User: The target is a BrnT family toxin, with this sequence: MAKARFEWDSEKDQDNQKKHGVSFASAQFSFTDPNRVIAEDLSHSGTEKRYYCFGRVRDGILTVRFTYRGQVIRIFGAGYWRKGRQIYEQENKIHKRASRKIKDRY
The starting binder is a nanobody (VHH): QVQLQESGGGLVQPGGSLRLSCAASGFTFDLFYMSWVRQAPGEGREWVSSIDGLSGRTYYADSVKGRFTIARDNVKNTLYLLMDSLKSDDTAVYYCARRDVITNRYSWGQGTQVTVSS

Predicted structure:
């Protein structure tokens, strides 16, 4: 896939830096981690779907909140959150293992 | 909302080839890893191959590496599995799957039967 385009609101970026110590310019690099994980935020009921990217940036696993339309990633939040790290680490254990039967869960 | 529909299965001789297709709808296809999983009679489901949406990076089970090729068309929202050098051990129902990593659940299609026999 061609390189994705990124955008964000500068005021939200500065607010995120103050609250979480993470700029959106830095957060975009979570998408370049070959082991990053994308998930949909199913708890959101708005008209525009929201997503998470869990990816390594610097010393940690960053959780990035974004929307996606027309192959443009719009970042609106980012932080080093424990649940995002846990999801990332769980998925990477699966990818490093030999072929395995997949368990169904209902 | 997630809908996956597999097709392209059939009866082939050992050494033959097939191309499976999976039409996807109800989600933003190009963001997500997609996988092929198969289930032989009386067996559990076995992961076969995965492909990342954004990077296109591919992953294969050792049992199919070198013989199967996973591909996707993000314009048509379609996942493919190109199967070459088929063996009797490849006989199974093949499912297109998307994993929801937050709930640890899969969304599955209804599957397409592949039968390899002489």
């Amino acid at each position: 896939m061609a390189k994705a385009r990124f955008e964000w609101d500068s005021e939200k970026d500065q607010d995120n830096q103050k609250k979480h110590g993470v700029s959106f310019a830095s957060a975009q690099f979570s998408f370049t981690d070959p082991n990053r994980v994308i998930a949909e935020d199913l708890s959101h009921s708005g008209t525009e779907k929201r997503y998470y990217c869990f990816g390594r940036v610097r010393d940690g696993i960053l959780t990035v909140r974004f929307t996606y339309r027309g192959q443009v990633i719009r970042i609106f939040g980012a932080g080093y959150w424990r649940k995002g790290r846990q999801i990332y680490e769980q998925e990477n254990k699966i990818h490093k293992r030999a072929s395995r039967k997949i368990k169904d869960r209902y | 909302q997630v809908q996956l529909q597999e097709s392209g299965g059939g009866l082939v001789q050992p050494g033959g080839s097939l191309r499976l297709s999976c039409a996807a709808s109800g989600f933003t296809f190009d963001l997500f890893y997609m996988s092929w999983v198969r289930q032989a009679p009386g067996e559990g489901r076995e992961w076969v191959s995965s492909i990342d949406g954004l990077s296109g990076r591919t992953y294969y089970a050792d049992s199919v590496k070198g013989r199967f090729t996973i591909a996707r068309d993000n314009v048509k929202n379609t996942l493919y599995l190109l199967m070459d050098s088929l063996k009797s051990d490849d006989t199974a129902v093949y499912y297109c799957a998307r994993r929801d990593v937050i709930t640890n659940r899969y969304s599955w299609g209804q599957g397409t039967q592949v039968t390899v026999s002489s």
Where does it sit on the target?

Advisor: With residues numbered sequentially along each chain, the binder's CDR1 lies against a largely aromatic patch formed by target Ile38, Ala39, Tyr51, Phe66 and Tyr68. In CDR2, binder Asp52 forms a salt bridge with target Arg36, while CDR3 meets target Val37, Ala39, Tyr52 and Glu91. The framework reaches target Ile102 and Asp104. However believable they seem, all structures and binding effects here are computed, not measured.

User: What does the first step, p.Thr28Ile/p.Val101Arg, do to the binder?

Advisor: It underperforms the starting sequence in silico by a wide margin. Binder Thr28 in CDR1 hydrogen-bonds to target Tyr51 and rests against Tyr68, while binder Val101 in CDR3 contacts target Val37 and Glu91. The variant has no reliable placement on the target. Losing the hydroxyl or crowding in a long, charged arginine could be responsible, but the effects cannot be separated. The start remains the parent sequence, the best design so far.

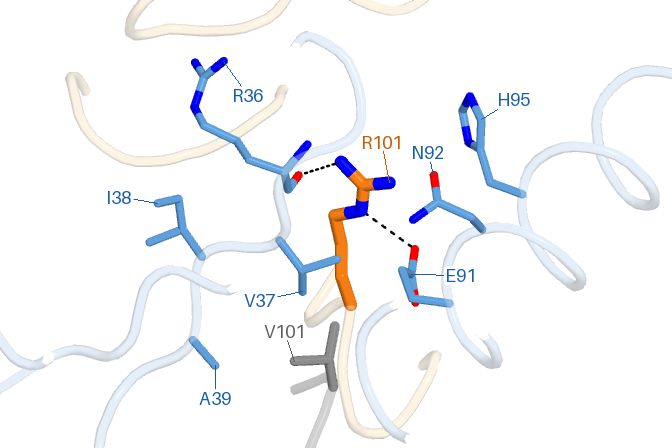
The p.Val101Arg edit, with the old side chain gray, the new one orange and target residues, including Val37 and Glu91, blue. In every panel, a dashed line is a polar contact in that particular model; only those that persist from model to model count as bonds in the text.

User: How does p.Leu31Gly fare?

Advisor: It is predicted to diminish binding sharply. Binder Leu31 in CDR1 nestles against target Tyr51, Phe66 and Tyr68, and with glycine no convincing complex emerges. Removing the side chain probably leaves those rings uncovered and loosens the loop. Leucine stays.

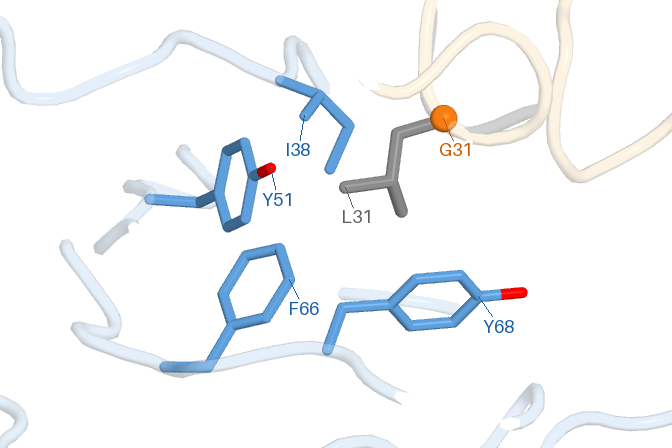
The p.Leu31Gly variant laid onto the parent sequence's pose, beside target Ile38, Tyr51, Phe66 and Tyr68.

User: And its neighbour, with p.Phe32Tyr?

Advisor: This is expected to be a much weaker binder, so it is dropped. Binder Phe32 lies against target Ile38, Ala39 and Tyr51, whereas the tyrosine variant cannot be placed with confidence. Only a hydroxyl is added, which suggests the spot has little tolerance for a polar group on the ring.

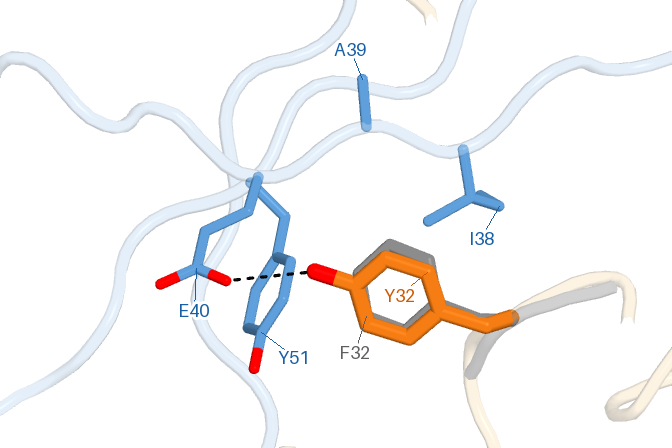
The p.Phe32Tyr edit beside target Ile38, Ala39, Glu40 and Tyr51.

User: What about p.Thr28Met/p.Gly53Val?

Advisor: The pair underperforms in silico and is set aside. Methionine cannot reproduce the hydroxyl's hydrogen bond from binder Thr28 to target Tyr51. Binder Gly53 in CDR2 has no lasting target contact, though a branched valine might strain the loop. The variant's position is uncertain, and neither edit can be blamed alone.

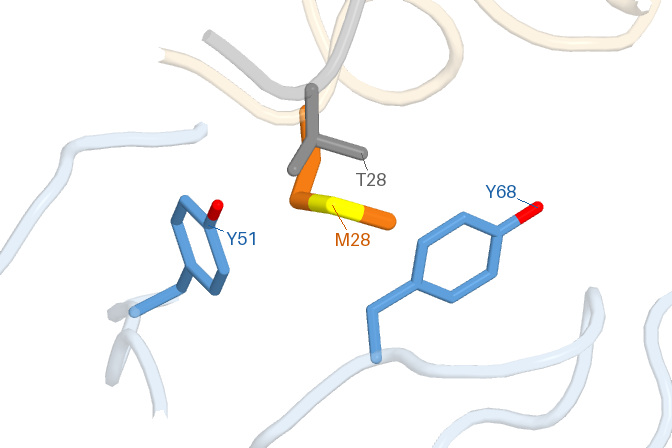
The p.Thr28Met edit with target Tyr51 and Tyr68.

User: What happens with p.Leu54Ala?

Advisor: Predicted binding is greatly diminished, so leucine is retained. Binder Leu54 in CDR2 only grazes target Met1, Phe31, Arg36, Ile38 and Tyr68, yet alanine leaves no dependable binding mode. Such light contacts do not explain so large a loss, although nonpolar bulk may help cover this surface.

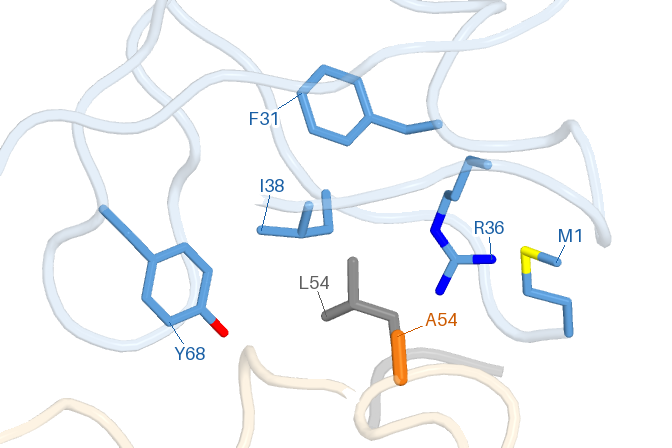
The p.Leu54Ala edit among target Met1, Phe31, Arg36, Ile38 and Tyr68.

User: How does p.Gly53Trp compare with the parent sequence?

Advisor: A weaker binder is expected, and glycine stays. Binder Gly53 holds no persistent contact, and the tryptophan variant has no well-defined placement, so contacts offer no explanation. Both variants with a side chain here fall behind, hinting that CDR2 needs glycine's small size or backbone freedom.

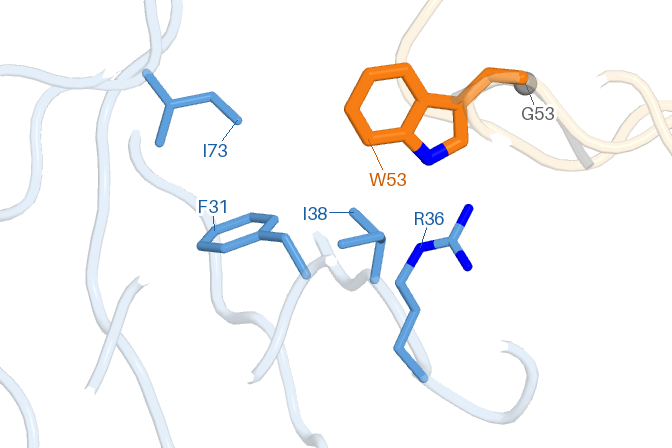
The p.Gly53Trp edit near target Phe31, Arg36, Ile38 and Ile73.

User: What does p.Val101Ile do?

Advisor: It underperforms in silico and is not kept. Isoleucine at this CDR3 position touches target Val37 and Glu91 just as valine does, so the contacts do not account for the difference. Limited room is one possibility, consistent with the earlier variant carrying arginine here.

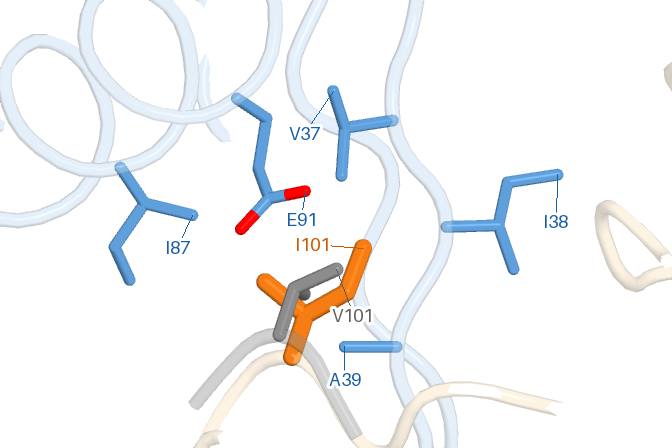
The p.Val101Ile edit with target Val37, Ala39, Ile87 and Glu91.

User: And p.Asp30Glu/p.Ile102Leu?

Advisor: Together they are predicted to boost binding, and both enter the parent sequence. In CDR1, binder Glu30 still leans on target Tyr68 but lacks the hydrogen bond that aspartate makes. In CDR3, binder Leu102 keeps isoleucine's contacts with target Ala39 and Tyr52. Elsewhere, binder Arg57 gains contact with target Pro34. Both edits preserve chemical character while altering shape, so a better fit is plausible, but neither earns the credit alone.

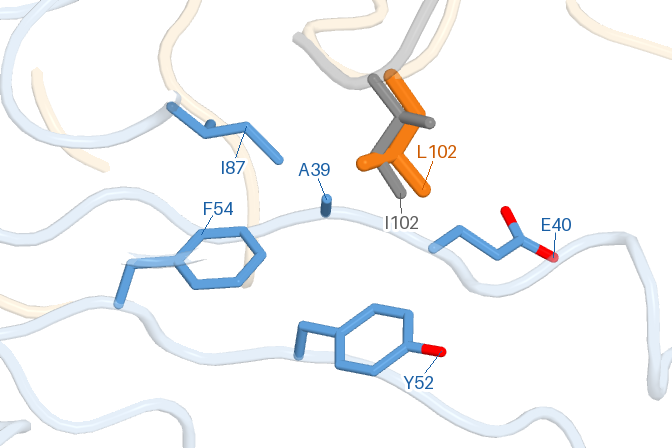
The p.Ile102Leu edit beside target Ala39, Tyr52 and Phe54.

User: What comes of p.Leu54Trp?

Advisor: It outperforms the parent sequence in silico and is carried forward. Binder Leu54 rests on target Arg36, whereas tryptophan spans target Phe31, Arg36, Tyr68 and Ile73. Its broad indole ring suits aromatic and aliphatic neighbours and can lie along an arginine. That coverage apparently outweighs two lost contacts, binder Leu31 with target Phe66 and binder Arg57 with target Pro34.

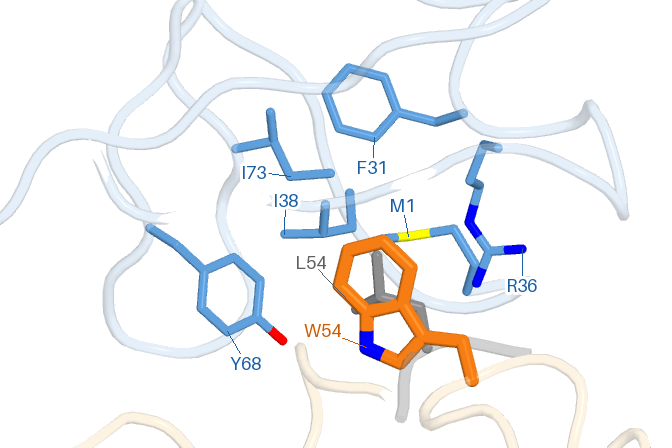
The p.Leu54Trp edit among target Phe31, Arg36, Tyr68 and Ile73.

User: How about p.Thr28Asn?

Advisor: Predicted binding is essentially unchanged, and the parent sequence keeps threonine. Binder Asn28 makes the same hydrogen bond to target Tyr51 and the same contact with Tyr68. A small amide seems able to stand in for the hydroxyl.

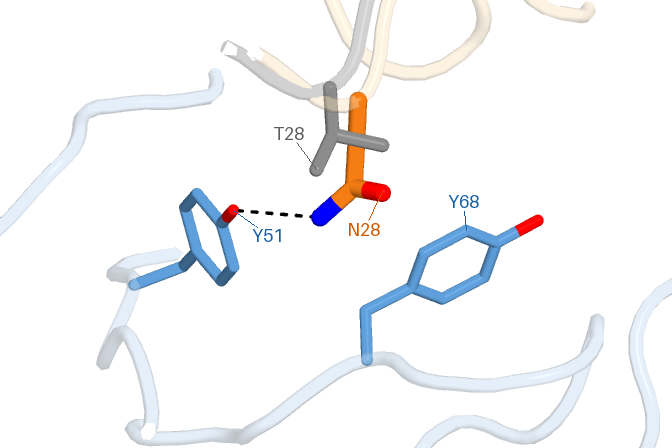
The p.Thr28Asn edit next to target Tyr51 and Tyr68.

User: What is the result of p.Trp54Leu/p.Arg99Trp?

Advisor: The variant is expected to be a far weaker binder and is discarded. Binder position 54 shrinks back to touching only target Arg36. In CDR3, binder Arg99 lies against target Glu91 and forms a salt bridge with it, while neutral tryptophan offers just a hydrogen bond. Binder Leu31 regains target Phe66, but binder Leu102 loses target Phe54. Undoing the favorable edit at 54 probably explains part of the drop, and losing the charge pair may add to it.

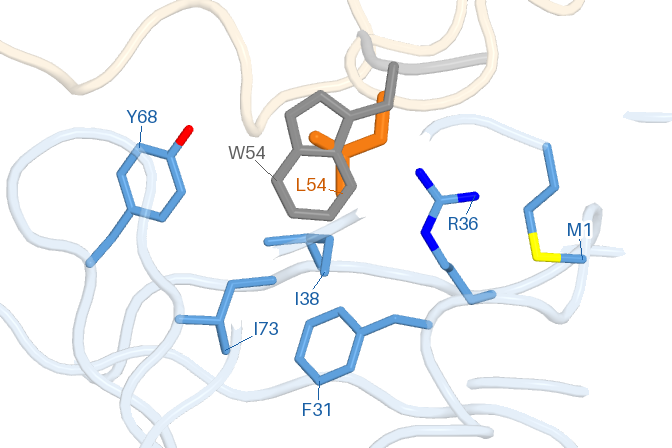
The p.Trp54Leu edit with target Phe31, Arg36, Tyr68 and Ile73.

User: Where does p.Leu31Thr land?

Advisor: It underperforms heavily in silico, so leucine remains. In the parent sequence, binder Leu31 sits against target Tyr51 and Tyr68, while the threonine variant yields no trustworthy arrangement. Taken with glycine, this shorter, polar replacement suggests that the target's rings need a substantial hydrophobic partner.

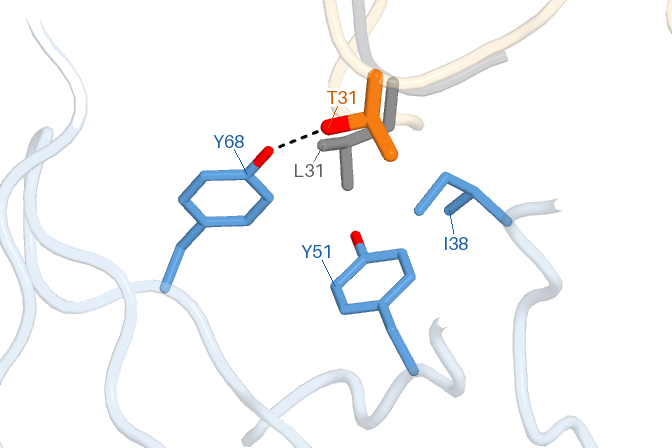
The p.Leu31Thr edit beside target Ile38, Tyr51 and Tyr68.

User: And p.Trp54Ile?

Advisor: This edit is predicted to diminish binding and is not adopted. Isoleucine keeps target Arg36 but gives up Phe31, Tyr68 and Ile73, although binder Leu31 recovers target Phe66. Hydrophobicity alone seems insufficient to match the reach and flat face of tryptophan.

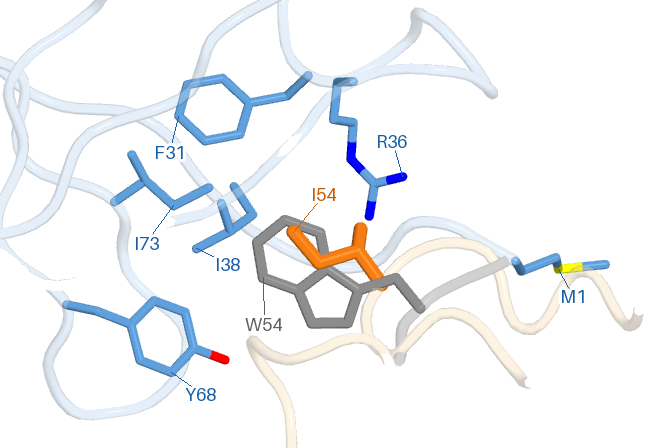
The p.Trp54Ile edit among target Phe31, Arg36, Tyr68 and Ile73.

User: What does p.Glu30Pro change?

Advisor: It is expected to give a weaker binder, so glutamate stays. Binder Glu30 rests on target Tyr68, which proline merely brushes. Binder Leu31 picks up target Phe66, but binder Val101 and Leu102 lose target Ile87 and Phe54, respectively. Proline's rigid backbone may reshape CDR1 enough to alter how CDR3 sits.

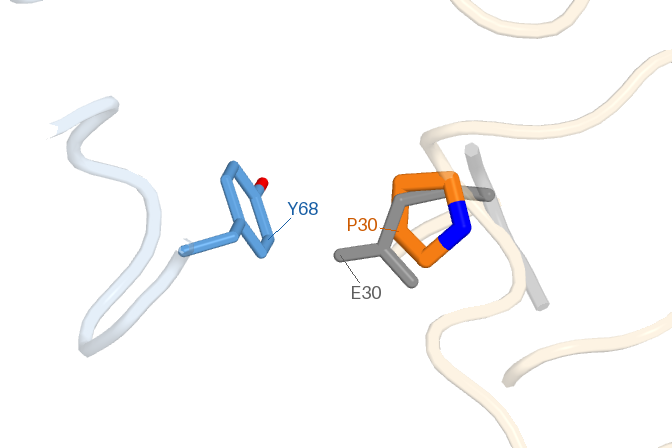
The p.Glu30Pro edit next to target Tyr68.

User: How does p.Phe32His do?

Advisor: In silico it underperforms severely, and phenylalanine is kept. Binder Phe32 covers target Ile38, Ala39 and Tyr51, but with histidine the complex is no longer confidently modelled. Histidine is smaller than phenylalanine and tyrosine is larger, yet both are more polar, pointing to a preference for a nonpolar ring.

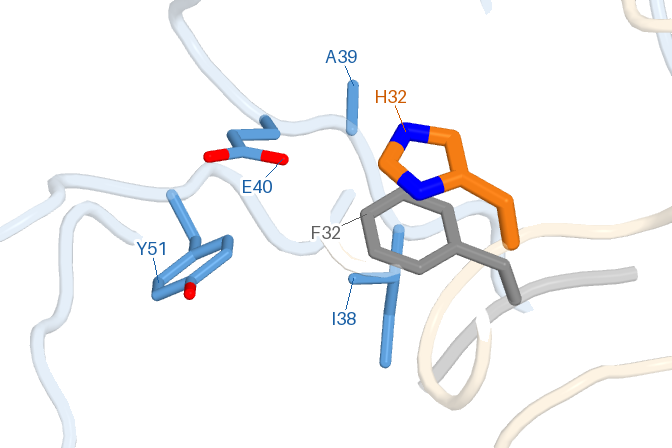
The p.Phe32His edit with target Ile38, Ala39, Glu40 and Tyr51.

User: What about p.Thr103Arg?

Advisor: This is expected to be a stronger binder, and it becomes the parent sequence. Binder Thr103 in CDR3 has no consistent partner, whereas arginine reaches target Leu42, plausibly using the nonpolar stretch of its long side chain. The binder also shifts on the target, and its Leu31 regains target Phe66. Meanwhile, binder Gly26 loses a backbone hydrogen bond to target Lys49, and binder Phe32 and Val101 part from target Ala39 and Ile87, respectively. The benefit may come from the new contact, the repositioning or both.

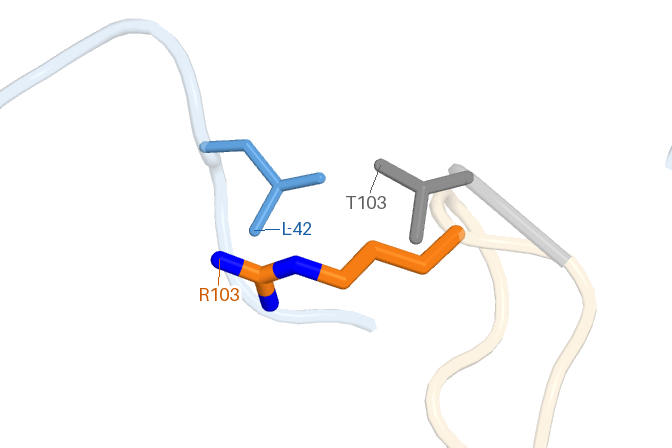
The p.Thr103Arg edit beside target Leu42.

User: And p.Trp54Ile/p.Leu102Ile?

Advisor: The combination is predicted to diminish binding, so neither edit is kept. In the shifted complex, binder Trp54 touches target Met1, Ala4, Arg36 and Ile73, while isoleucine reaches only Arg36 and Ile38. Binder Leu102 meets target Ala39, Leu42 and Tyr52, of which isoleucine retains Ala39. New contacts, binder Val101 with target Ile87 and binder Tyr106 with target Ile102, apparently do not compensate. Since p.Trp54Ile underperforms alone in an earlier step, it likely contributes, but the share of position 102 is unresolved.

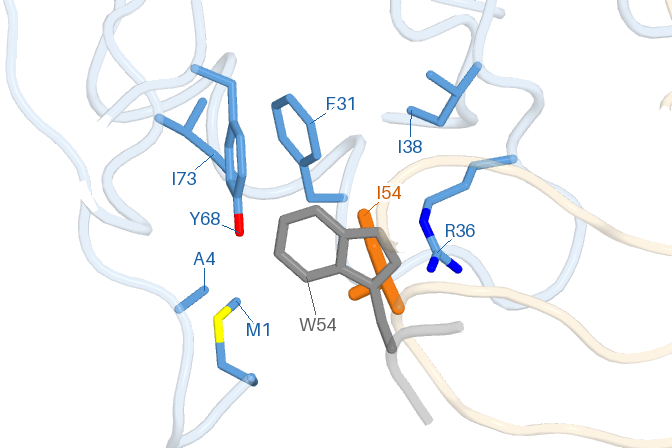
The p.Trp54Ile edit with target Met1, Ala4, Arg36, Ile38 and Ile73.

User: Which design comes out best overall?

Advisor: The design carrying p.Asp30Glu/p.Leu54Trp/p.Ile102Leu/p.Thr103Arg far outperforms the start in silico, and its interface is predicted with confidence.
Its sequence is: QVQLQESGGGLVQPGGSLRLSCAASGFTFELFYMSWVRQAPGEGREWVSSIDGWSGRTYYADSVKGRFTIARDNVKNTLYLLMDSLKSDDTAVYYCARRDVLRNRYSWGQGTQVTVSS

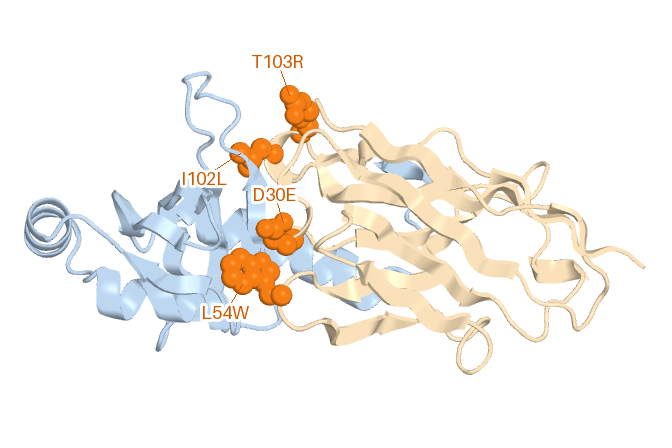
The whole final complex, with the target pale blue, the binder pale orange and side chains that differ from the start as orange spheres.

User: What does this target want from a binder?

Advisor: The predictions favor a hydrophobic centre supported by polar contacts. In CDR1, that means binder Leu31 against target Tyr51, Phe66 and Tyr68, and the nonpolar ring of binder Phe32 against target Ile38, Glu40 and Tyr51. Binder position 28 suits a small hydrogen-bonding partner for target Tyr51, either threonine or asparagine. In CDR2, they favor a large aromatic at 54, covering target Arg36 and Ile73, next to glycine at 53.

In CDR3, they favor compact Val101 against target Val37 and long Arg103 reaching target Leu42. Binder Leu102 by target Tyr52 and binder Glu30 by target Tyr68 are supported as a pair. Modelled salt bridges join binder Asp52, Arg98 and Arg99 to target Arg36, Glu40 and Glu91, respectively, though no step tests them in isolation.

On the binder, the predictions argue against shrinking 31 or 54, polar rings at 32, proline at 30 and extra bulk at 53 or 101. More tentatively, they discourage giving up the hydrogen bond at 28 or the positive charge at 99.